Designing a minibinder against ZapA

The site on the cell division protein ZapA, from Bacillales, poses a problem of mixed chemistry. It combines the edge of a strand, whose backbone offers hydrogen bonds, with largely hydrophobic helical surfaces bordered by charged side chains. A binder has to cover the nonpolar parts without leaving polar groups stranded. All structures and binding effects here are computational predictions, and none was measured in an experiment.

Target sequence: MANNEKNRIITTIYGQEYTIVGSEPTDHLKKVAQIVDGKMHEIGAQNRALDSGRLAVLTAVNMTHDYLLLLEKYRELESRLENS

Starting binder sequence: MSDDKKKEIDLDELSKKFEKLFEEAKKTGDLEVIEEFLKKNFKPDEFALLLFIFASNAIEKRIKSDDKESKEEIEKDLEFLLEILESLLDKNS

Predicted starting complex, target first:
């Protein structure tokens, strides 16, 4: 029952092939990889002079910033519901 | 004929190691510890994947949490994570 067998997928992130291993379902692993890949392509298209290392860090900065903005909006919605 | 230079990323192990060092960096305020860890253990591409997973998990917990102290701590964690990332992106901050 608690047999933690790791799942394994092969995916491509920004032109590089990875074997990603984790205890999450393969659908989750694929979704995570697809999201990162999509964001790197989006930012890379806007910043064609960046090497892959700086692109990866910039991608992480942008994704973290987006999450903080999303949390601000979520907190605002929570406040409205509590005041209803 | 072909080189099998595939990259394998163990998300569970990476997340555990990162969380441990992240908590230490929070306590000391020393960004250099986690920056050194990331540079030594990961290529930049693996880096973005790890940090996205960390941030995604933090947001999911925030949305599901009814505990107001947990919510604030997760937001502070994401702000600290952003500070670390900006330090790595900036050549000298």
């Amino acid at each position: 029952m608690a047999n933690n067998e790791k799942n394994r997928i092969i995916t491509t992130i920004y032109g590089q092939e990875y074997t990603i291993v984790g205890s999450e379902p393969t659908d989750h692993l694929k979704k995570v990889a697809q999201i990162v890949d999509g964001k790197m392509h989006e930012i890379g298209a806007q910043n064609r002079a960046l090497d892959s290392g700086r692109l990866a860090v910039l991608t992480a900065v942008n994704m973290t910033h987006d999450y903080l903005l999303l949390l601000e909006k979520y907190r605002e919605l929570e406040s409205r519901l509590e005041n209803s | 004929m072909s080189d099998d230079k595939k990259k394998e990323i163990d998300l569970d192990e990476l997340s555990k190691k990162f969380e441990k060092l992240f908590e230490e960096a929070k306590k000391t305020g020393d960004l250099e510890v986690i920056e050194e860890f990331l540079k030594k253990n990961f290529k930049p591409d693996e880096f973005a994947l790890l940090l996205f997973i960390f941030a995604s998990n933090a947001i999911e917990k925030r949305i599901k949490s009814d505990d107001k102290e947990s919510k604030e701590e997760i937001e502070k964690d994401l702000e600290f994570l952003l500070e670390i990332l900006e330090s790595l992106l900036d050549k000298n901050s």

The 93-residue binder begins with a short strand paired against target Thr19 and Val21, while its third and fourth helices lie across the target's helices. Every change is made in the binder. Each variant is compared with the baseline, the best design so far, which at first is the starting design.

1. With p.Glu8Asp + p.Asp45Ile + p.Ile63Met, the predicted effect is neutral, and the baseline stays. On the binder's strand, Asp8 gives up contact with target Val21 but forms a salt bridge with target Arg8. In the third helix, Ile45 trades a hydrogen bond to target Tyr18 for packing against that ring, Ile13 and Met40. Binder Met63 meets target Tyr74 as isoleucine does. Gains and losses may be cancelling.

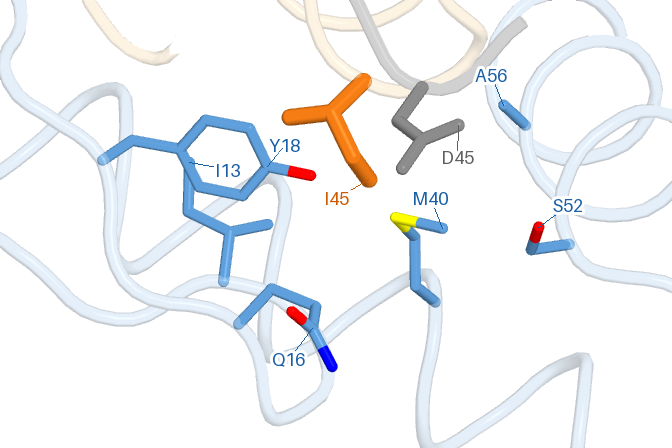
Binder p.Asp45Ile near target Ile13, Tyr18 and Met40, with the old side chain gray, the new one orange and target residues blue. Each close-up shows one of several predicted models, with close polar atoms joined by dashes; a bond that most other predictions lack is treated as absent in the text.

2. The charge reversal p.Asp66Lys has a neutral predicted effect and is not kept. Neither side chain at this loop position makes a lasting contact with ZapA, which probably explains the indifference.

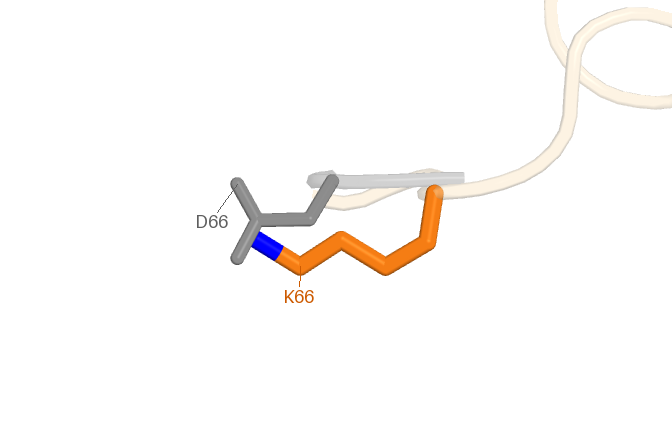
Binder p.Asp66Lys, with no target residue near enough to draw.

3. For p.Lys7Gln + p.Ile9Val + p.Leu85Tyr, the predicted effect is negative. In the baseline, binder Lys7 and Ile9 pair with the target strand, and Leu85 rests on target Ala60 and Val61. The variant cannot be placed reliably on ZapA. Tyrosine might crowd those small residues, but the changes cannot be judged separately.

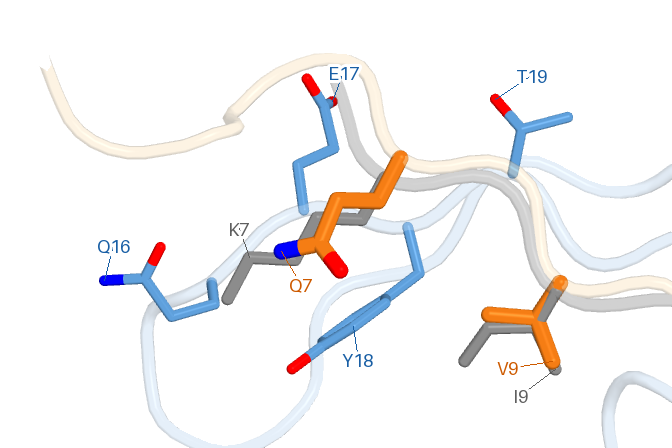
Binder p.Ile9Val and p.Lys7Gln beside target Glu17, Tyr18 and Thr19.

4. The combination p.Phe52His + p.Lys64Ser + p.Leu89Phe has a positive predicted effect and becomes the baseline. Binder His52 keeps much of phenylalanine's packing, against target Val32, Val36, Met63 and Tyr67, and adds a hydrogen bond to that tyrosine. In the fourth helix, Phe89 retains target Val57 and Leu58 and reaches Arg54, with both packing and a backbone hydrogen bond. Either could contribute, while binder position 64 has no regular partner before or after.

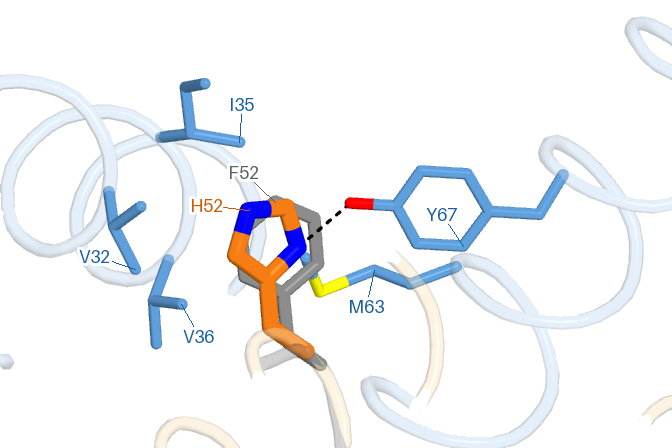
Binder p.Phe52His among target Val32, Ile35, Val36, Met63 and Tyr67.

5. On its own, p.Asp45Ile gives a positive predicted effect and is carried forward. Binder Asp45 touches target Ile13 and Tyr18 and hydrogen-bonds to the latter; isoleucine loses that bond but extends the packing to target Met40. Burying a carboxylate is costly, so a nonpolar side chain plausibly suits this patch better. Its accompanying changes, or the different baseline, may mask the benefit in variant 1.

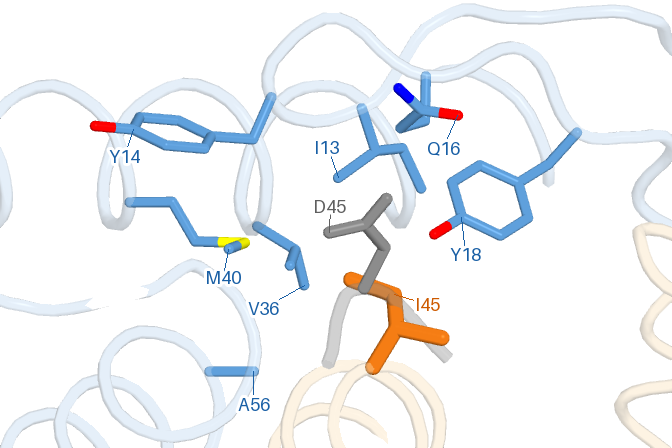
Binder p.Asp45Ile with target Ile13, Tyr18, Val36 and Met40.

6. The predicted effect of p.Leu51Met + p.Ala55Gly + p.Lys71Arg is strongly positive, and all three enter the baseline. Binder Met51 keeps target Ala60 but releases Thr64, Gly55 only grazes target Tyr67, and Arg71 loses lysine's salt bridge to target Glu78. Nearby, binder His52 gains a backbone hydrogen bond with target Tyr67, and binder Ile59 and Arg62 gain packing on target Leu70 and Tyr74, respectively. The third helix may be settling more comfortably, although the changed residues' own contacts do not explain the gain.

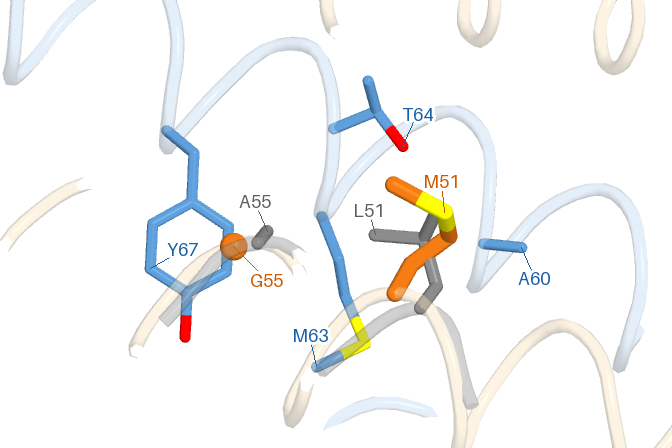
Binder p.Leu51Met and p.Ala55Gly facing target Ala60, Met63, Thr64 and Tyr67.

7. With p.Lys7Phe + p.Ile9Val + p.Phe89Met, the predicted effect is strongly negative. Binder Phe7 loses lysine's backbone bond to target Thr19, and Val9 stays paired but no longer reaches target Ile20. Binder Met89 touches target Val57 and Leu58 but lets go of Leu50 and Arg54. Loosening two separate parts of the interface could account for the loss.

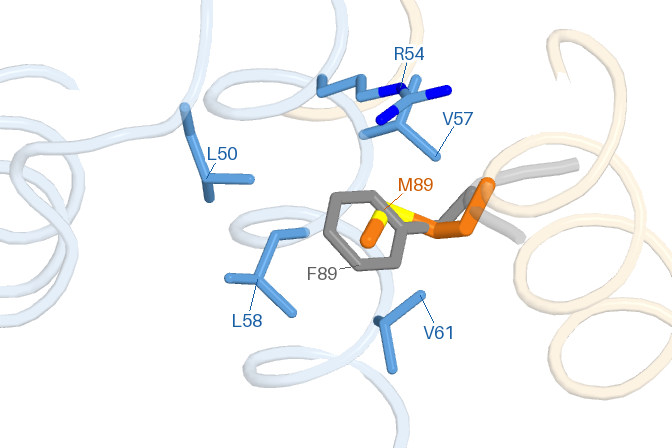
Binder p.Phe89Met near target Leu50, Arg54, Val57 and Leu58.

8. Combining p.Lys6Asp + p.Ile59Ser + p.Ser93Gln leaves the predicted effect neutral, and the baseline stands. Binder positions 6 and 93 have little contact either way. Binder Ser59 gives up most of isoleucine's packing on target Tyr67, Leu70 and Leu71, so that patch appears dispensable in this combination.

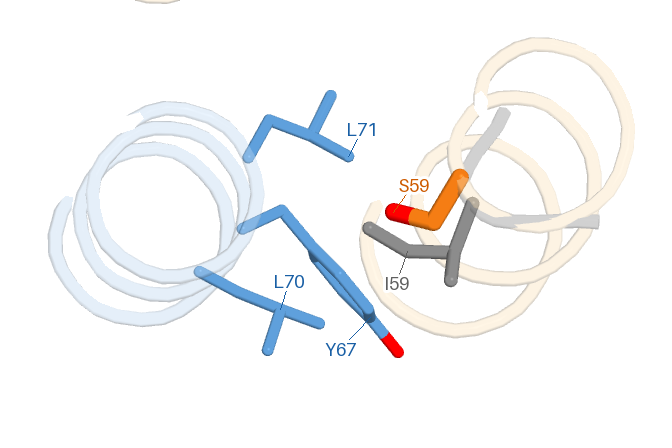
Binder p.Ile59Ser opposite target Tyr67, Leu70 and Leu71.

9. Alone, p.Ser93Gln is also neutral in its predicted effect. The binder's last residue merely brushes target Arg54, whichever side chain it carries.

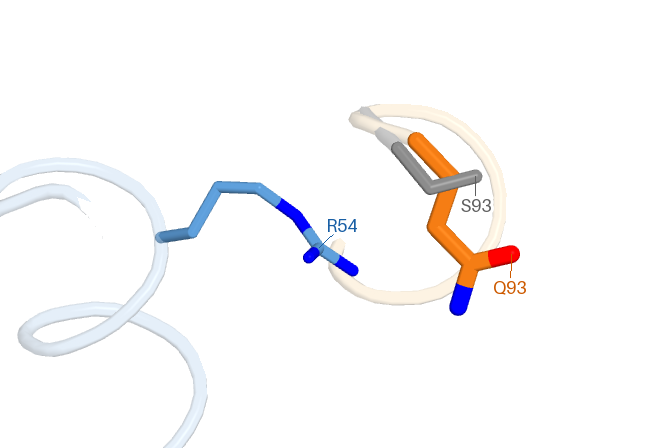
Binder p.Ser93Gln near target Arg54.

10. For p.Glu8Tyr + p.His52Leu + p.Ser56Gly, the predicted effect is negligible, so none is adopted. Binder Tyr8 still covers target Thr19 and Val21, without the salt bridge to target Arg8. Binder Leu52 keeps the packing on target Val32, Ile35 and Met63 but loses the side-chain hydrogen bond to Tyr67, which binder position 56 scarcely touches either way. Filling the space at position 52 may matter more than that bond.

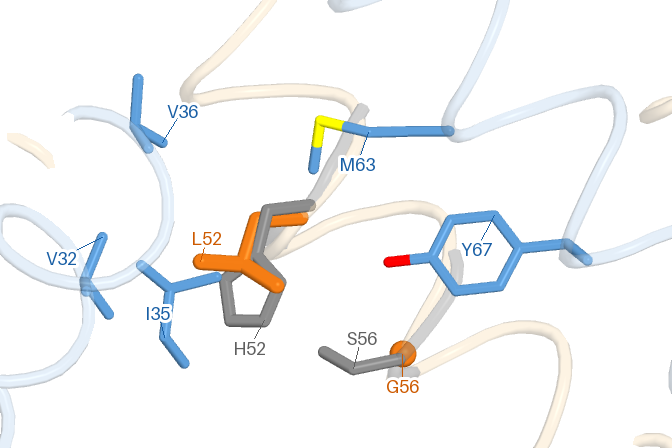
Binder p.His52Leu and p.Ser56Gly near target Val32, Ile35, Met63 and Tyr67.

11. The set p.Ile9Met + p.Leu78Pro + p.Glu79Met has a strongly negative predicted effect. No dependable binding arrangement emerges to replace binder Ile9's strand pairing or the packing of Leu78 and Glu79 on target Leu68. Proline lacks the amide hydrogen that a helix needs, making disruption of the fourth helix a plausible but unisolated cause.

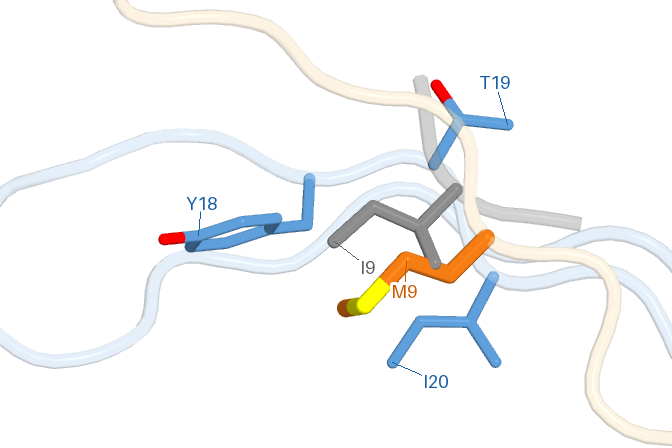
Binder p.Ile9Met beside target Tyr18, Thr19 and Ile20.

12. With p.Phe47Ile + p.Ile63Met + p.Ser93Asn, the predicted effect is neutral. Binder positions 47 and 93 remain at the fringe of the interface, and Met63 preserves the contact with target Tyr74, so little that matters seems to change.

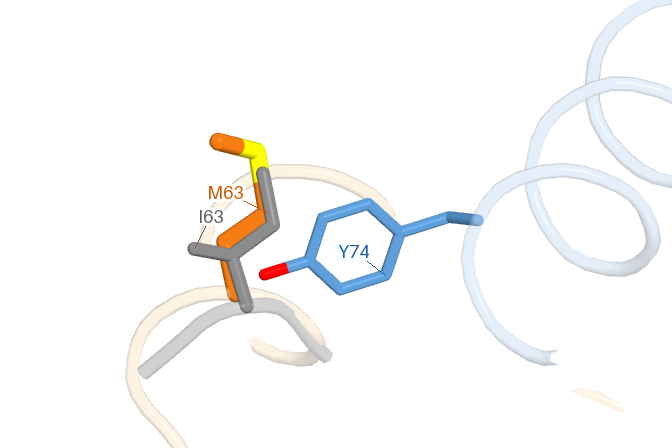
Binder p.Ile63Met against target Tyr74.

13. The reversion p.Met51Leu yields a negative predicted effect, so methionine stays. Leucine touches target Thr64 as well as Ala60, showing that more contact need not be better. Unbranched, flexible methionine may fit this space with less strain, and it probably supplies part of the gain in variant 6.

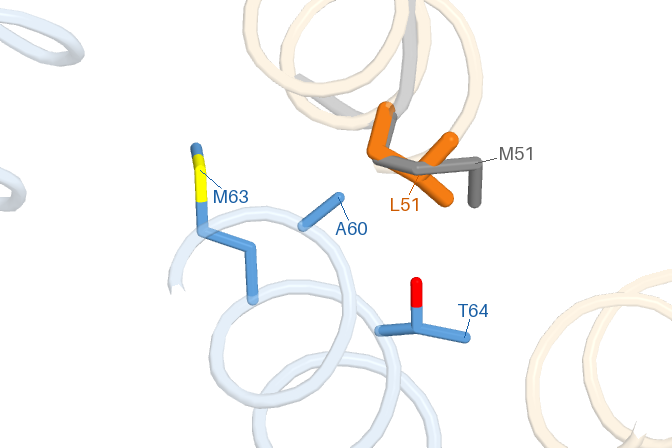
Binder p.Met51Leu with target Ala60, Met63 and Thr64.

14. On the present baseline, p.Asp66Lys again has a neutral predicted effect. This binder loop residue still finds no stable partner on ZapA.

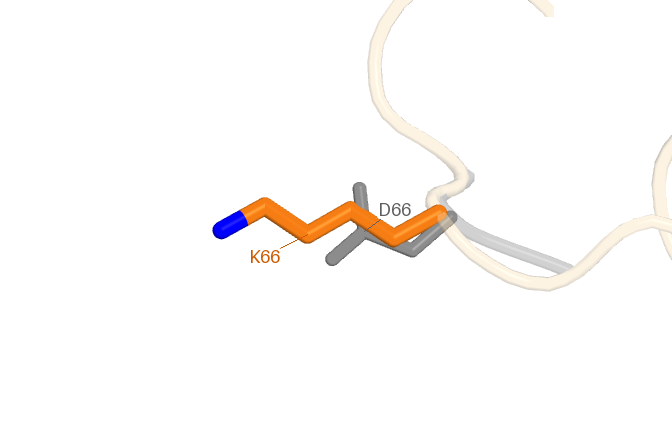
Binder p.Asp66Lys, with no target residue within drawing range.

15. For p.Glu8Arg + p.Ala48Arg + p.Arg71Ser, the predicted effect is strongly negative. Binder Arg8 puts a like charge beside target Arg8, where glutamate forms a salt bridge. Binder Ala48 touches target Thr59, whereas arginine also pushes among Val36, Met40 and Ala56, and binder Ser71 loses only a marginal contact with target Glu78. Repulsion and a bulky charge in nonpolar surroundings are both reasonable suspects.

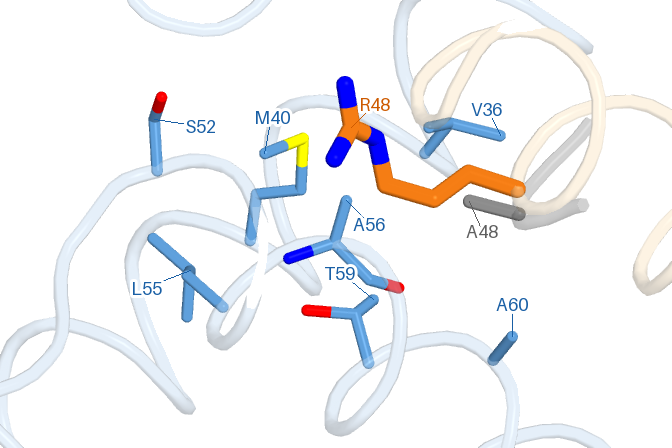
Binder p.Ala48Arg among target Val36, Met40, Ala56 and Thr59.

16. A strongly negative predicted effect follows p.Pro44Glu + p.Ile45Glu + p.Leu78Ile. Binder Glu44 adds target Ser52 to proline's contact with Gly53, and Ile78 still meets target Leu68. Binder Glu45 hydrogen-bonds to target Tyr18 but returns a carboxylate to the patch around Ile13 and Met40. A burial penalty would agree with variant 5, though the other changes may share the cost.

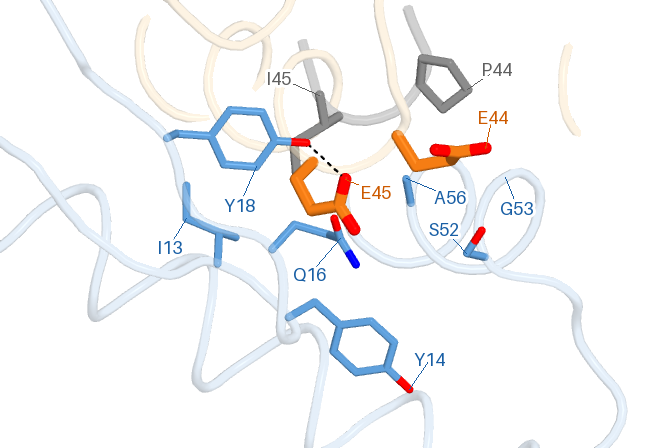
Binder p.Ile45Glu and p.Pro44Glu near target Ile13, Tyr18, Ser52 and Gly53.

17. The predicted effect of p.Ile59Phe + p.Glu86Ile + p.Asn92Tyr is neutral. Binder Phe59 and Ile86 keep their predecessors' partners, including target Tyr67 and Val61, respectively. Binder Tyr92 exchanges a backbone hydrogen bond with target Arg54 for packing on Arg54 and Val57. The added hydrophobic bulk brings no evident net benefit.

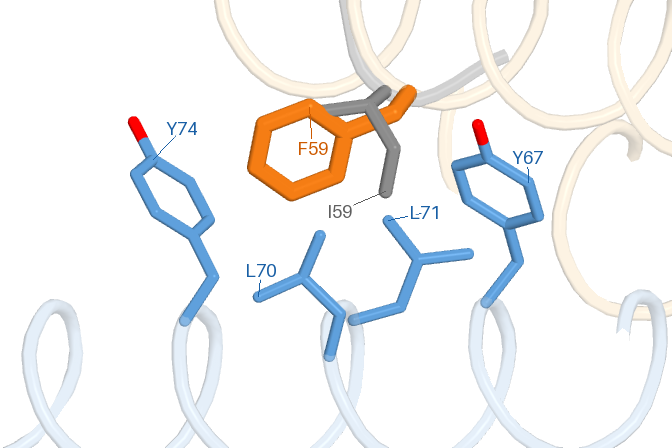
Binder p.Ile59Phe against target Tyr67, Leu70 and Leu71.

18. With p.Pro44Phe + p.Leu85Lys + p.Glu86Trp, the predicted effect is strongly negative. Binder Phe44 extends from target Gly53 to Val57, while Trp86 loses target Val61. Binder Lys85 hydrogen-bonds to target Thr64 but lays a charged side chain over Ala60 and Val61. Binder Phe89 also loses target Leu50 and its bond with Arg54, suggesting that the fourth helix sits less well.

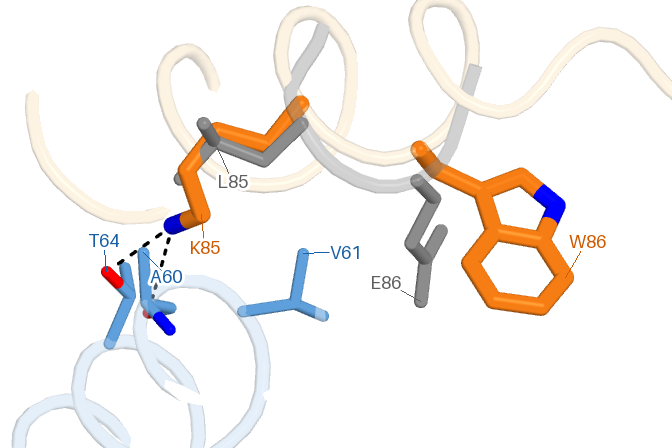
Binder p.Leu85Lys and p.Glu86Trp opposite target Ala60, Val61 and Thr64.

19. For p.Glu8Tyr + p.Ile63Met + p.Asn92Leu, the predicted effect is neutral, and the baseline holds. Binder Tyr8 again keeps its packing without the salt bridge, and Met63 stays on target Tyr74. Binder Leu92 adds packing on target Arg54 and Val57, perhaps offset by Phe89 losing its backbone bond with that arginine.

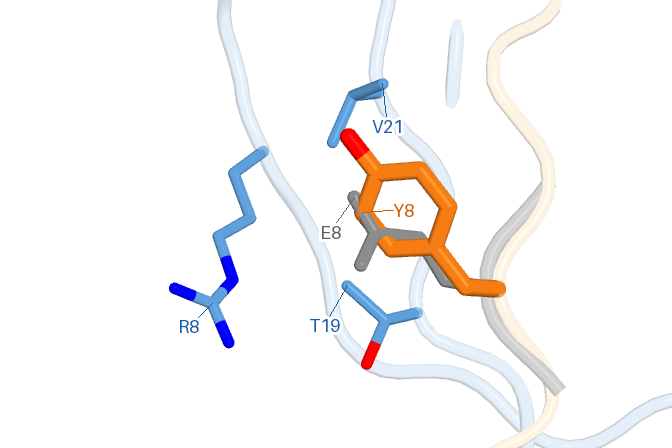
Binder p.Glu8Tyr beside target Arg8, Thr19 and Val21.

The best design overall is variant 6, predicted to bind far better than the start. It carries p.Asp45Ile + p.Leu51Met + p.Phe52His + p.Ala55Gly + p.Lys64Ser + p.Lys71Arg + p.Leu89Phe.

Final binder sequence: MSDDKKKEIDLDELSKKFEKLFEEAKKTGDLEVIEEFLKKNFKPIEFALLMHIFGSNAIEKRISSDDKESREEIEKDLEFLLEILESLFDKNS

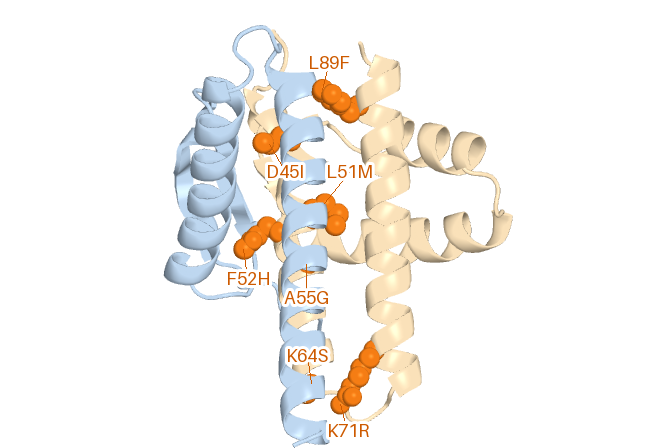
The final complex, with the target pale blue, the binder pale orange and side chains that differ from the start as orange spheres.

The predictions favor a binder that pairs its backbone with target Thr19 and Val21 and presents well-fitted, largely nonpolar side chains to the helices. The clearest preferences, each tested alone, are binder Ile45 over aspartate, against target Tyr18 and Met40, and Met51 over leucine, against target Ala60. Grouped changes suggest keeping binder Lys7 and Ile9 at the strand, a small residue at 48, histidine or leucine at 52, leucine at 85 and phenylalanine at 89. Binder positions 59, 63, 66, 92 and 93 appear tolerant. The predictions argue against charges at binder positions 45, 48 and 85, a positive charge facing target Arg8, and proline within the fourth helix, although most of these warnings rest on changes made together.